# Editing a helical minibinder against an LprI family protein

The surface covered by this binder was a mostly helical face of a lysozyme inhibitor LprI family protein from Pseudomonadaceae. It mixed nonpolar patches with acidic and basic side chains and ended in a glycine-rich loop. All structures and binding effects described here are model predictions, not experimental findings.

Target sequence: MYRKSAATFFLAGAFAGVAHAASMKESICNSASNEGEMYQCLKHQLNTADSTLNKSYKTLVARYKNNGTQQAQGAKPQDIYLKKAQIAWIRFRDESCDFETYEAITGSGFGTIYTACLLEKTLERVNYLQWYVEHP

Starting binder: EEEEEEEEEVKQIRKEQYKRNFELYAEIYEDDISDDDRDELKELIKEMDDLDAEEFFKVYEKKFLKLLKKFEEDEDEEEEEEEEEEE

In silico complex, binder last:
């Protein structure tokens, strides 16, 4: 089991999903000492990121919902575009991580690698939404 | 033998990720759809929670994604009708 760090050794390989796990290990899960601790840390961070994502999204939807009284002719309310972008982003994240972790599917570390991919994409989206939260 | 365990582990990881998405989609649509559609969404989520991974993915592709696409299409149709009524 612990020589599955040899599977973690594959994280230094060319696979994009492996790179995500290595990046998360270096940045936010650097205290994990084995794959099990790494996976649990990533799941925790992903749950936290999802919560922040939802709060940021709701804040922005509420802010922009009433901007439509002066919207340009032919344009939808601004919150509708955000809604469509958020739906598209969920699909983008999931399909991207399926693509990026494809070669890891048969490996024993898939859960860690896949969750790291999801976390990295989700943190990018949180950063995007938070910029707007902070710049009304 | 190990391959079978890894395939089942992969299916469980993907199932958990898709169940996580139920909350994201619910937050996006809950206030924007009819009470009947909201009830349908809740019932479908309940149905899928109890399914094994193989049945889960079948229902997800055939029912859940189609329901979400219906919500998107209904929203577009309402916008078209409102534009016509303003004339």
């Amino acid at each position: 089991m612990y020589r599955k760090s040899a599977a973690t050794f594959f994280l230094a390989g060319a696979f994009a999903g492996v790179a995500h796990a290595a990046s998360m290990k270096e940045s936010i899960c650097n205290s994990a000492s084995n794959e099990g601790e790494m996976y649990q840390c990533l799941k925790h961070q992903l749950n936290t990121a999802d919560s922040t994502l939802n709060k940021s999204y709701k804040t922005l939807v509420a802010r922009y919902k009433n901007n439509g009284t002066q919207q340009a002719q032919g344009a939808k309310p601004q919150d509708i575009y955000l809604k469509k972008a958020q739906i598209a982003w969920i699909r983008f994240r999931d399909e991207s991580c399926d693509f990026e972790t494809y070669e890891a599917i048969t490996g024993s570390g898939f859960g860690t690698i896949y969750t790291a991919c999801l976390l990295e994409k989700t943190l990018e989206r949180v950063n995007y939404l938070q910029w707007y939260v902070e710049h009304p | 033998e190990e391959e079978e365990e890894e395939e089942e582990e992969v299916k469980q990881i993907r199932k958990e990720q898709y169940k996580r998405n139920f909350e994201l989609y619910a937050e996006i649509y809950e206030d924007d759809i009819s009470d009947d559609d909201r009830d349908e969404l809740k019932e479908l989520i309940k149905e899928m929670d109890d399914l094994d991974a193989e049945e889960f993915f079948k229902v997800y592709e055939k029912k859940f994604l189609k329901l979400l696409k219906k919500f998107e299409e209904d929203e577009d149709e309402e916008e078209e009708e409102e534009e016509e009524e303003e004339e």

The 87-residue binder laid its first helix along this face, from the target's Phe110 past Asp94 and Ile90 to Lys83. Its third helix added salt bridges to target lysines. Each candidate was made from, and compared with, the best design so far, called the incumbent. Edited residues belong to the binder, and their contact partners to the target.

## Asn21→Leu/Glu27→Leu/Asp76→Phe

All told, this variant was predicted to bind far more weakly than the start, which remained the incumbent. It could not be placed reliably on the target, so its contacts were unknown. The nonpolar replacements could not reproduce Asn21's hydrogen bonds to Arg93 and Asp94, Glu27's salt bridge to Lys58, or Asp76's bridges to Lys76 and Lys84.

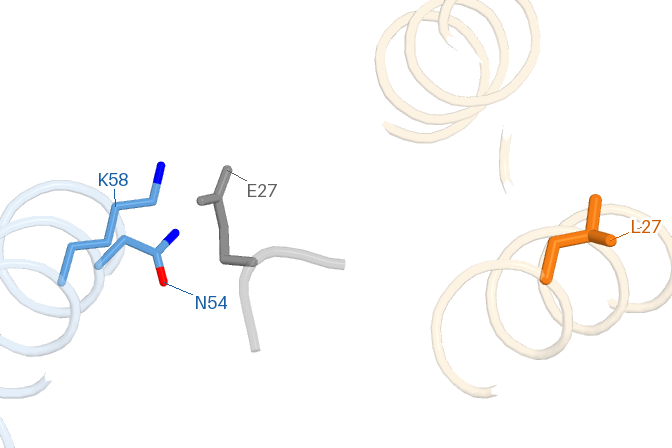
Glu27→Leu is overlaid on the earlier pose near the target's Asn54 and Lys58, with the old side chain gray, the new one orange and target residues blue. Only one of the repeated predictions is pictured each time, with dashes for its possible hydrogen bonds; the text goes by what most predictions agree on, which may be fewer bonds.

## Glu9→Leu/Tyr18→Met/Glu75→Tyr

When these edits were applied, predicted binding went down, and the candidate was dropped. Neither Leu9 nor Met18 found a lasting partner. In the third helix, Tyr75 exchanged a salt bridge with Lys83 for packing against Ile80, possibly a poor trade on this lysine-rich edge.

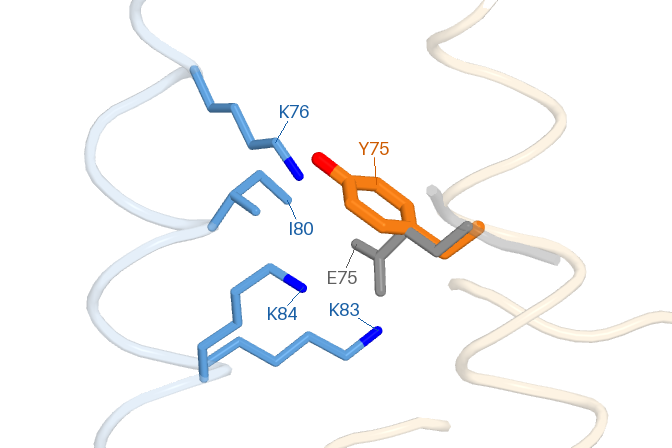
Glu75→Tyr is shown with the target's Lys76, Ile80, Lys83 and Lys84.

## Glu9→Tyr/Glu27→Val/Glu83→Ser

In this variant, the binder's modelled hold was stronger, and it became the incumbent. Glu9 had only grazed Ser108, whereas Tyr9 packed against Phe110 and hydrogen-bonded to the backbone of Gly111. A ring with a hydroxyl can supply both interactions, which leucine could not. Val27 gave up the Lys58 salt bridge but kept packing against Asn54 and Lys58 and added Tyr57. Ser83 stayed out of the interface. Either new patch of packing could have helped.

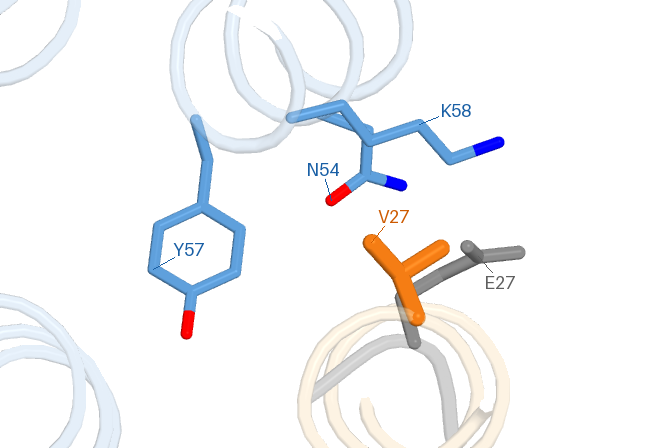
Glu27→Val is shown with the target's Asn54, Tyr57 and Lys58.

## Val10→Ile/Tyr18→Phe/Asn21→Gln/Asp76→Arg

Once these edits were made, the binder was expected to grip about as tightly as the incumbent, which stayed. Ile10 kept Phe110 but lost Ile105, Phe18 left Asp94, and Gln21 retained only its hydrogen bond to Asp94. Arg76 could not pair with the target's lysines. These losses did not explain the level result.

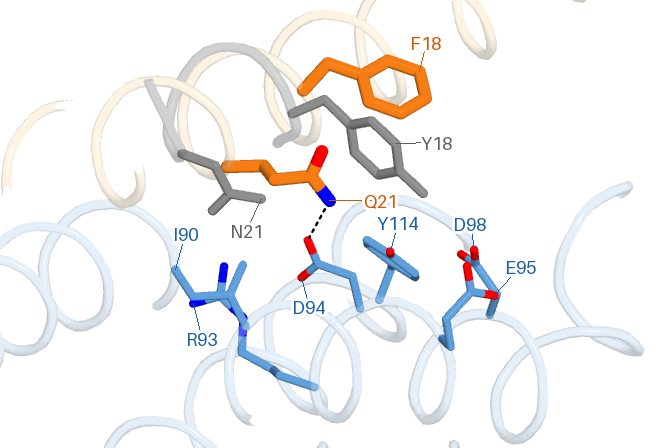
Asn21→Gln and Tyr18→Phe are shown with the target's Ile90, Arg93, Asp94 and Asp98.

## Ile13→Phe/Arg14→Leu/Val27→Asn/Glu75→Tyr

All told, this variant was predicted to bind more weakly and was set aside. Leu14 lost arginine's salt bridge to Asp98 and its packing against Tyr114, while the bulkier Phe13 traded Phe110 for Tyr39. Asn27 hydrogen-bonded to Asn54 but left Tyr57, and Tyr75 again forfeited the Lys83 bridge. The pose shifted, and the binder's Tyr9 lost its loop contacts.

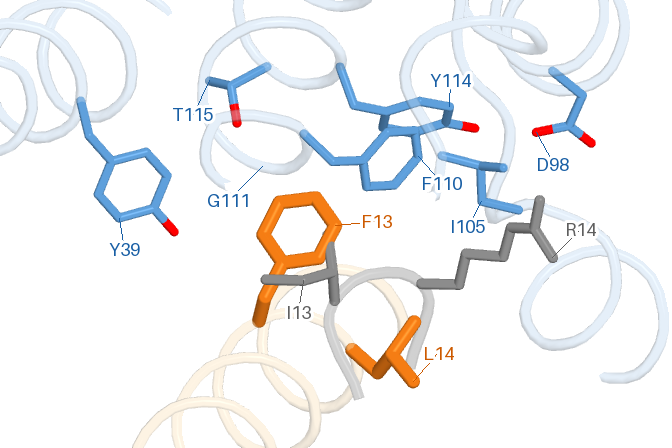
Ile13→Phe and Arg14→Leu are shown with the target's Tyr39, Asp98, Phe110 and Tyr114.

## Glu6→Asp/Leu24→Phe/Tyr25→Trp

With these edits applied, computed binding fell, and the incumbent stood. The shorter Asp6 scarcely reached Thr106. Phe24 extended leucine's contacts with Asp50 and Ile90 to Leu53, Asn54, Trp89 and Arg93, and Trp25 added Ile87. However, the binder's Arg14, Tyr18 and Arg20 all lost contacts, suggesting that the larger rings disturbed the seating of the helix.

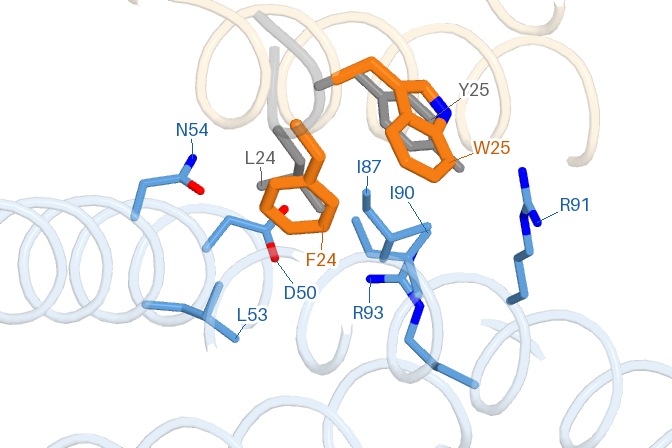
Leu24→Phe and Tyr25→Trp are shown with the target's Asp50, Leu53, Ile87 and Ile90.

## Val10→Phe/Arg20→Lys/Glu23→Leu/Leu24→Tyr

The modelled hold of this variant was weaker, so it was discarded. Phe10 touched more of the target's loop, Tyr24 hydrogen-bonded to Asp50 and Arg93, and Leu23 found no partner. Lys20 kept a hydrogen bond to Asn47 but lost arginine's contacts with Leu46 and its bridge to Asp50. Lysine preserves the charge, but lacks the broad guanidinium group that can serve several partners at once.

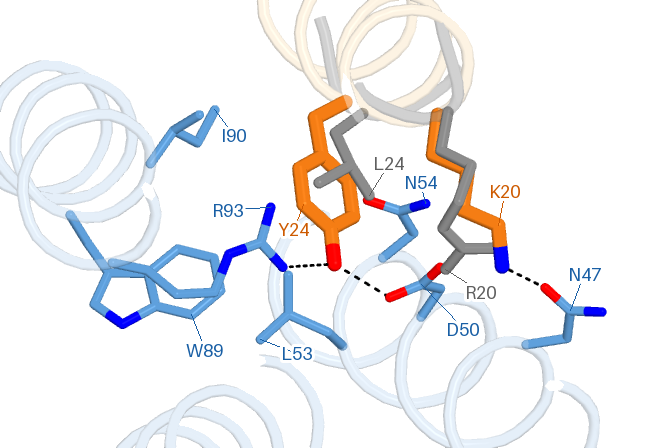
Leu24→Tyr and Arg20→Lys are shown with the target's Asn47, Asp50, Trp89 and Arg93.

## Tyr9→Leu/Arg14→Asn/Asp32→Asn

Once these edits were made, the binder was expected to grip far more loosely than the incumbent, which was retained. Leu9 lost Phe110 and Gly111, and Asn14 left Asp98 and Tyr114, touching Tyr2 instead. Neutral Asn32 could not maintain the salt bridges to Lys65 and Lys83. The pose moved, plausibly because both ends of the helix had lost support.

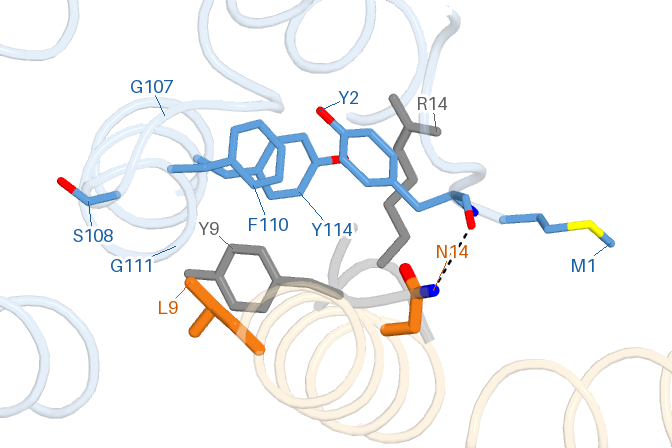
Arg14→Asn and Tyr9→Leu are shown with the target's Tyr2, Phe110, Gly111 and Tyr114.

## Gln17→Glu/Tyr25→Phe/Glu30→Asp/Glu79→Lys

All told, this variant bound more weakly in the model and was not kept. Gln17 had hydrogen-bonded to Asp94. Glu17 bonded to Tyr114 instead, but placed a negative charge near Asp94 and Asp98, where repulsion was likely. Phe25 added packing against Ile87, while Asp30 and Lys79 lost salt bridges to Lys58 and Lys76, respectively.

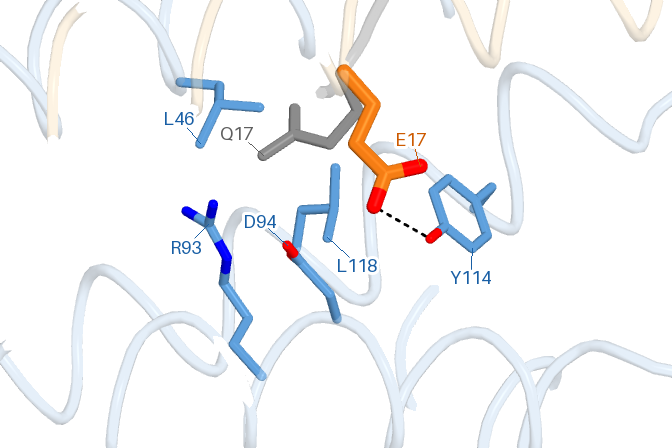
Gln17→Glu is shown with the target's Asp94, Tyr114 and Leu118.

## Glu6→Gln/Gln17→Asn/Asp76→Glu

When these edits were applied, predicted binding went up, and all three were carried forward. Glu6 had simply rested against Thr106, whereas Gln6 also hydrogen-bonded to the backbone of Ile105 and Gly107. An amide can donate such bonds as well as accept them, which may have suited the loop. Asn17 kept packing against Tyr114 and Leu118, though without the Asp94 bond in this model. Glu76 preserved both lysine bridges.

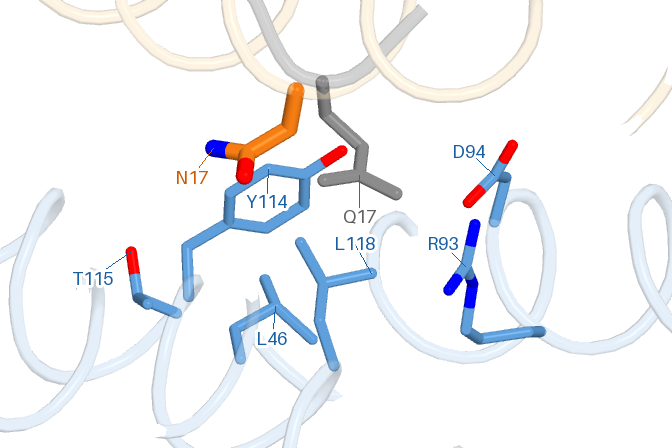
Gln17→Asn is shown with the target's Asp94, Tyr114 and Leu118.

## Arg14→Gly/Asn21→Gln/Glu75→Asp

In this variant, the computed hold was much weaker, and the incumbent remained. The pose shifted, and no edited residue kept a steady contact. Gly14 removed the side chain spanning Asp98, Phe110 and Tyr114, and glycine also tends to destabilize helices. Gln21 had appeared earlier without a net penalty, so suspicion fell more on Gly14 or on Asp75, which lost the Lys83 bridge.

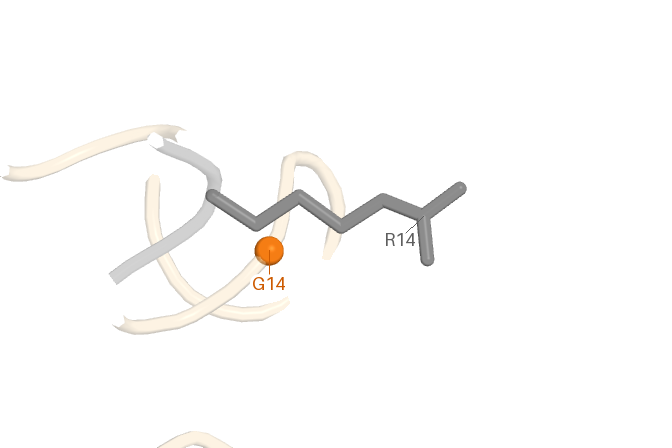
Arg14→Gly is shown with the old binder overlaid on the new pose and no target residue near enough to draw.

## Asn21→Ser/Tyr25→His/Lys69→Glu/Glu79→Lys

Once these edits were made, the binder was expected to grip more tightly, and it became the incumbent. Ser21 kept the Asp94 hydrogen bond while giving up Ile90 and Arg93. His25 packed against Ile87 as well as Ile90, Lys79 exchanged its Lys76 bridge for packing against Ile80, and Glu69 made no contact. Nearby, the binder's Leu24 reached Leu53, Tyr29 reached Ile87 and Asp31 bridged to Lys58. Smaller side chains may have let the helix settle, although no edit was tested alone.

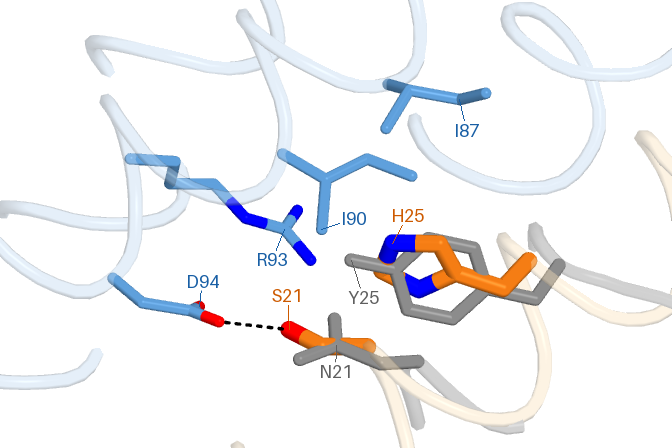
Asn21→Ser and Tyr25→His are shown with the target's Ile87, Ile90, Arg93 and Asp94.

## Arg14→Lys/Leu65→Ala/Glu87→Gln

All told, this variant was predicted to bind more weakly and was dropped. Lys14 kept arginine's partners, and the other two positions lay outside the interface, so local contacts offered no explanation. Farther away, the binder's Asp31, Glu75 and Glu76 lost salt bridges to target lysines.

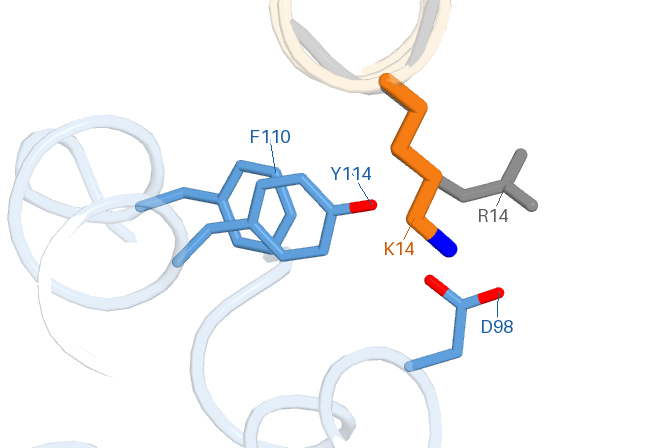
Arg14→Lys is shown with the target's Asp98, Phe110 and Tyr114.

## Arg20→Pro/Asp32→Gly/Glu86→Gln

With these edits applied, modelled binding dropped sharply, and the incumbent stood. Pro20 only brushed Asn47 and Asp50, which arginine had held by a hydrogen bond and a salt bridge. Proline also lacks the backbone NH that a helix needs. Gly32 lost both lysine bridges, and Gln86 remained outside the interface.

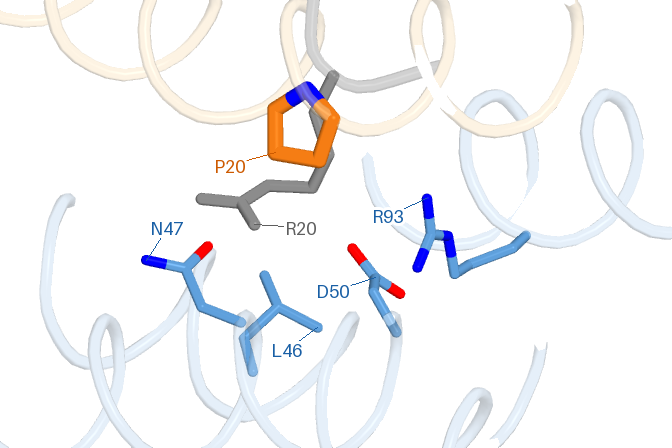
Arg20→Pro is shown with the target's Leu46, Asn47 and Asp50.

## Arg14→Lys/His25→Leu/Ile28→Val

The predicted hold of this variant was far weaker, so it was set aside. Lys14 again kept its partners, and the same three distant salt bridges disappeared. Leu25 lost Ile90. Val28 still touched Tyr57, Lys83, Gln86 and Ile87, but with one carbon fewer may have filled that space less well. The local changes seemed modest for so large a decline.

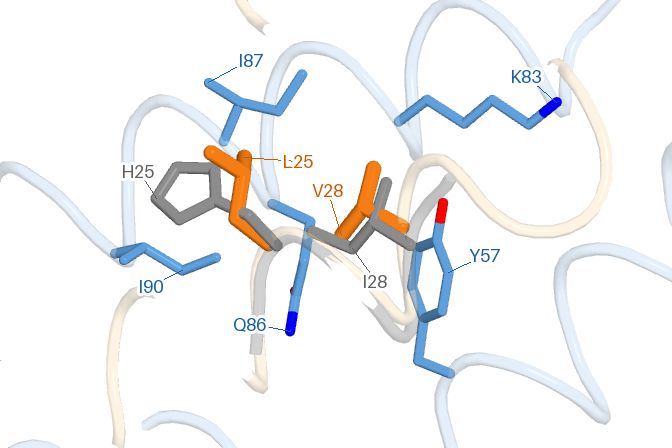
Ile28→Val and His25→Leu are shown with the target's Tyr57, Gln86, Ile87 and Ile90.

## Ser21→Glu/Val27→Ile/Asp31→Asn

Once these edits were made, the binder was expected to grip much more loosely, and the candidate was discarded. Glu21 replaced a hydrogen bond to Asp94 with a like charge beside it, a probable source of repulsion. Ile27 added packing against Tyr57, but neutral Asn31 lost the Lys58 bridge.

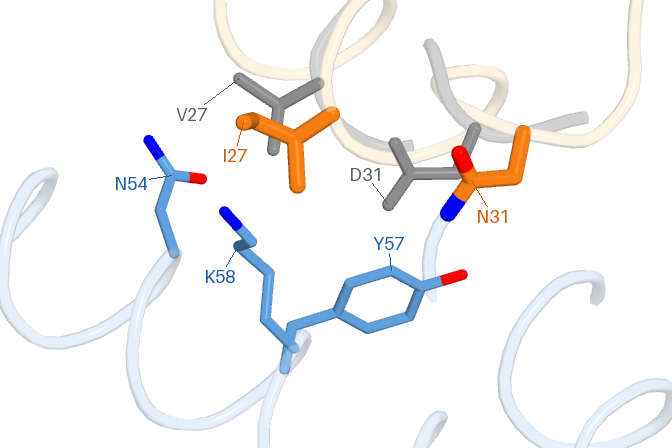
Val27→Ile and Asp31→Asn are shown with the target's Asn54, Tyr57 and Lys58.

## Arg20→Leu/Leu24→Phe/Glu30→Arg

All told, this variant was predicted to bind far more weakly and was not kept. No dependable pose emerged, so any explanation rested on the old contacts. Leu20 could not bridge to Asp50, Phe24 added bulk where leucine had fitted, and Arg30 reversed a charge that had paired with Lys58.

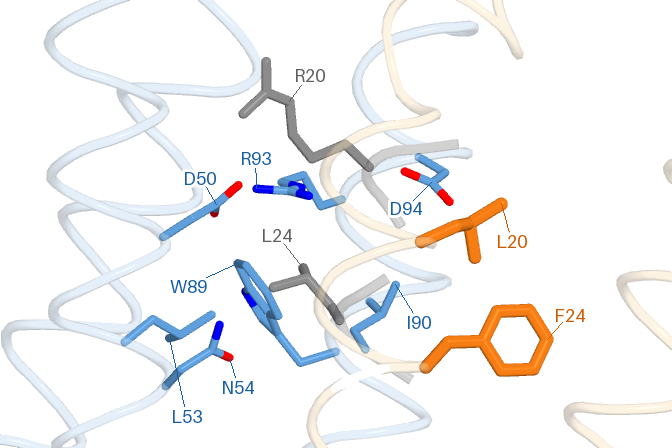
Leu24→Phe and Arg20→Leu are overlaid on the earlier pose near the target's Asp50, Leu53, Ile90 and Arg93.

## What the target asked of a binder

The best design combined Glu9→Tyr/Glu27→Val/Glu83→Ser, Glu6→Gln/Gln17→Asn/Asp76→Glu and Asn21→Ser/Tyr25→His/Lys69→Glu/Glu79→Lys. It had a confidently modelled interface and was predicted to bind far better than the start.

Final binder: EEEEEQEEYVKQIRKENYKRSFELHAVIYEDDISDDDRDELKELIKEMDDLDAEEFFKVYEKKFLKLLEKFEEDEEEEKEEESEEEE

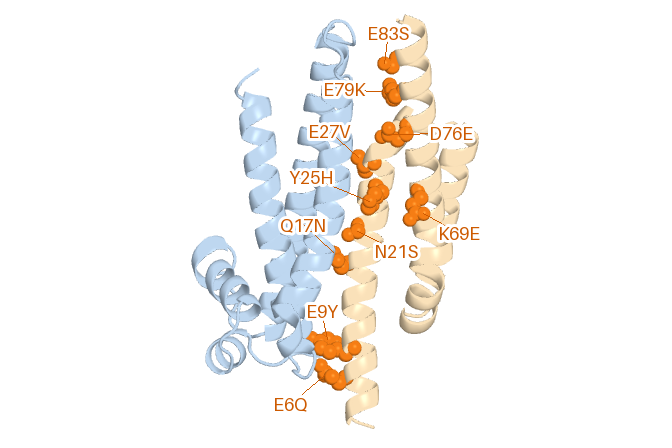
The final complex is shown with the target pale blue, the binder pale orange and side chains that differ from the start as orange spheres.

Because edits came in groups, preferences at single positions remained inferences. At the target's loop, the predictions favored the binder's Gln6 and Tyr9 for backbone hydrogen bonds, with compact Val10 and Ile13 against Phe110. Along the middle, they favored arginines at binder positions 14 and 20, facing the target's Asp98 and Asp50. Between these, the small, neutral Asn17 and Ser21 both hydrogen-bonded to the target's Asp94 in the final model.

Farther along, the predictions favored moderately sized packing residues, the binder's Leu24, His25, Val27 and Ile28, and acids at binder positions 30–32 and 75 facing the target's lysines. They disfavored acids at binder positions 17 and 21, aromatic rings at 24, glycine or proline in the contact helix, and replacement of either arginine, even by lysine.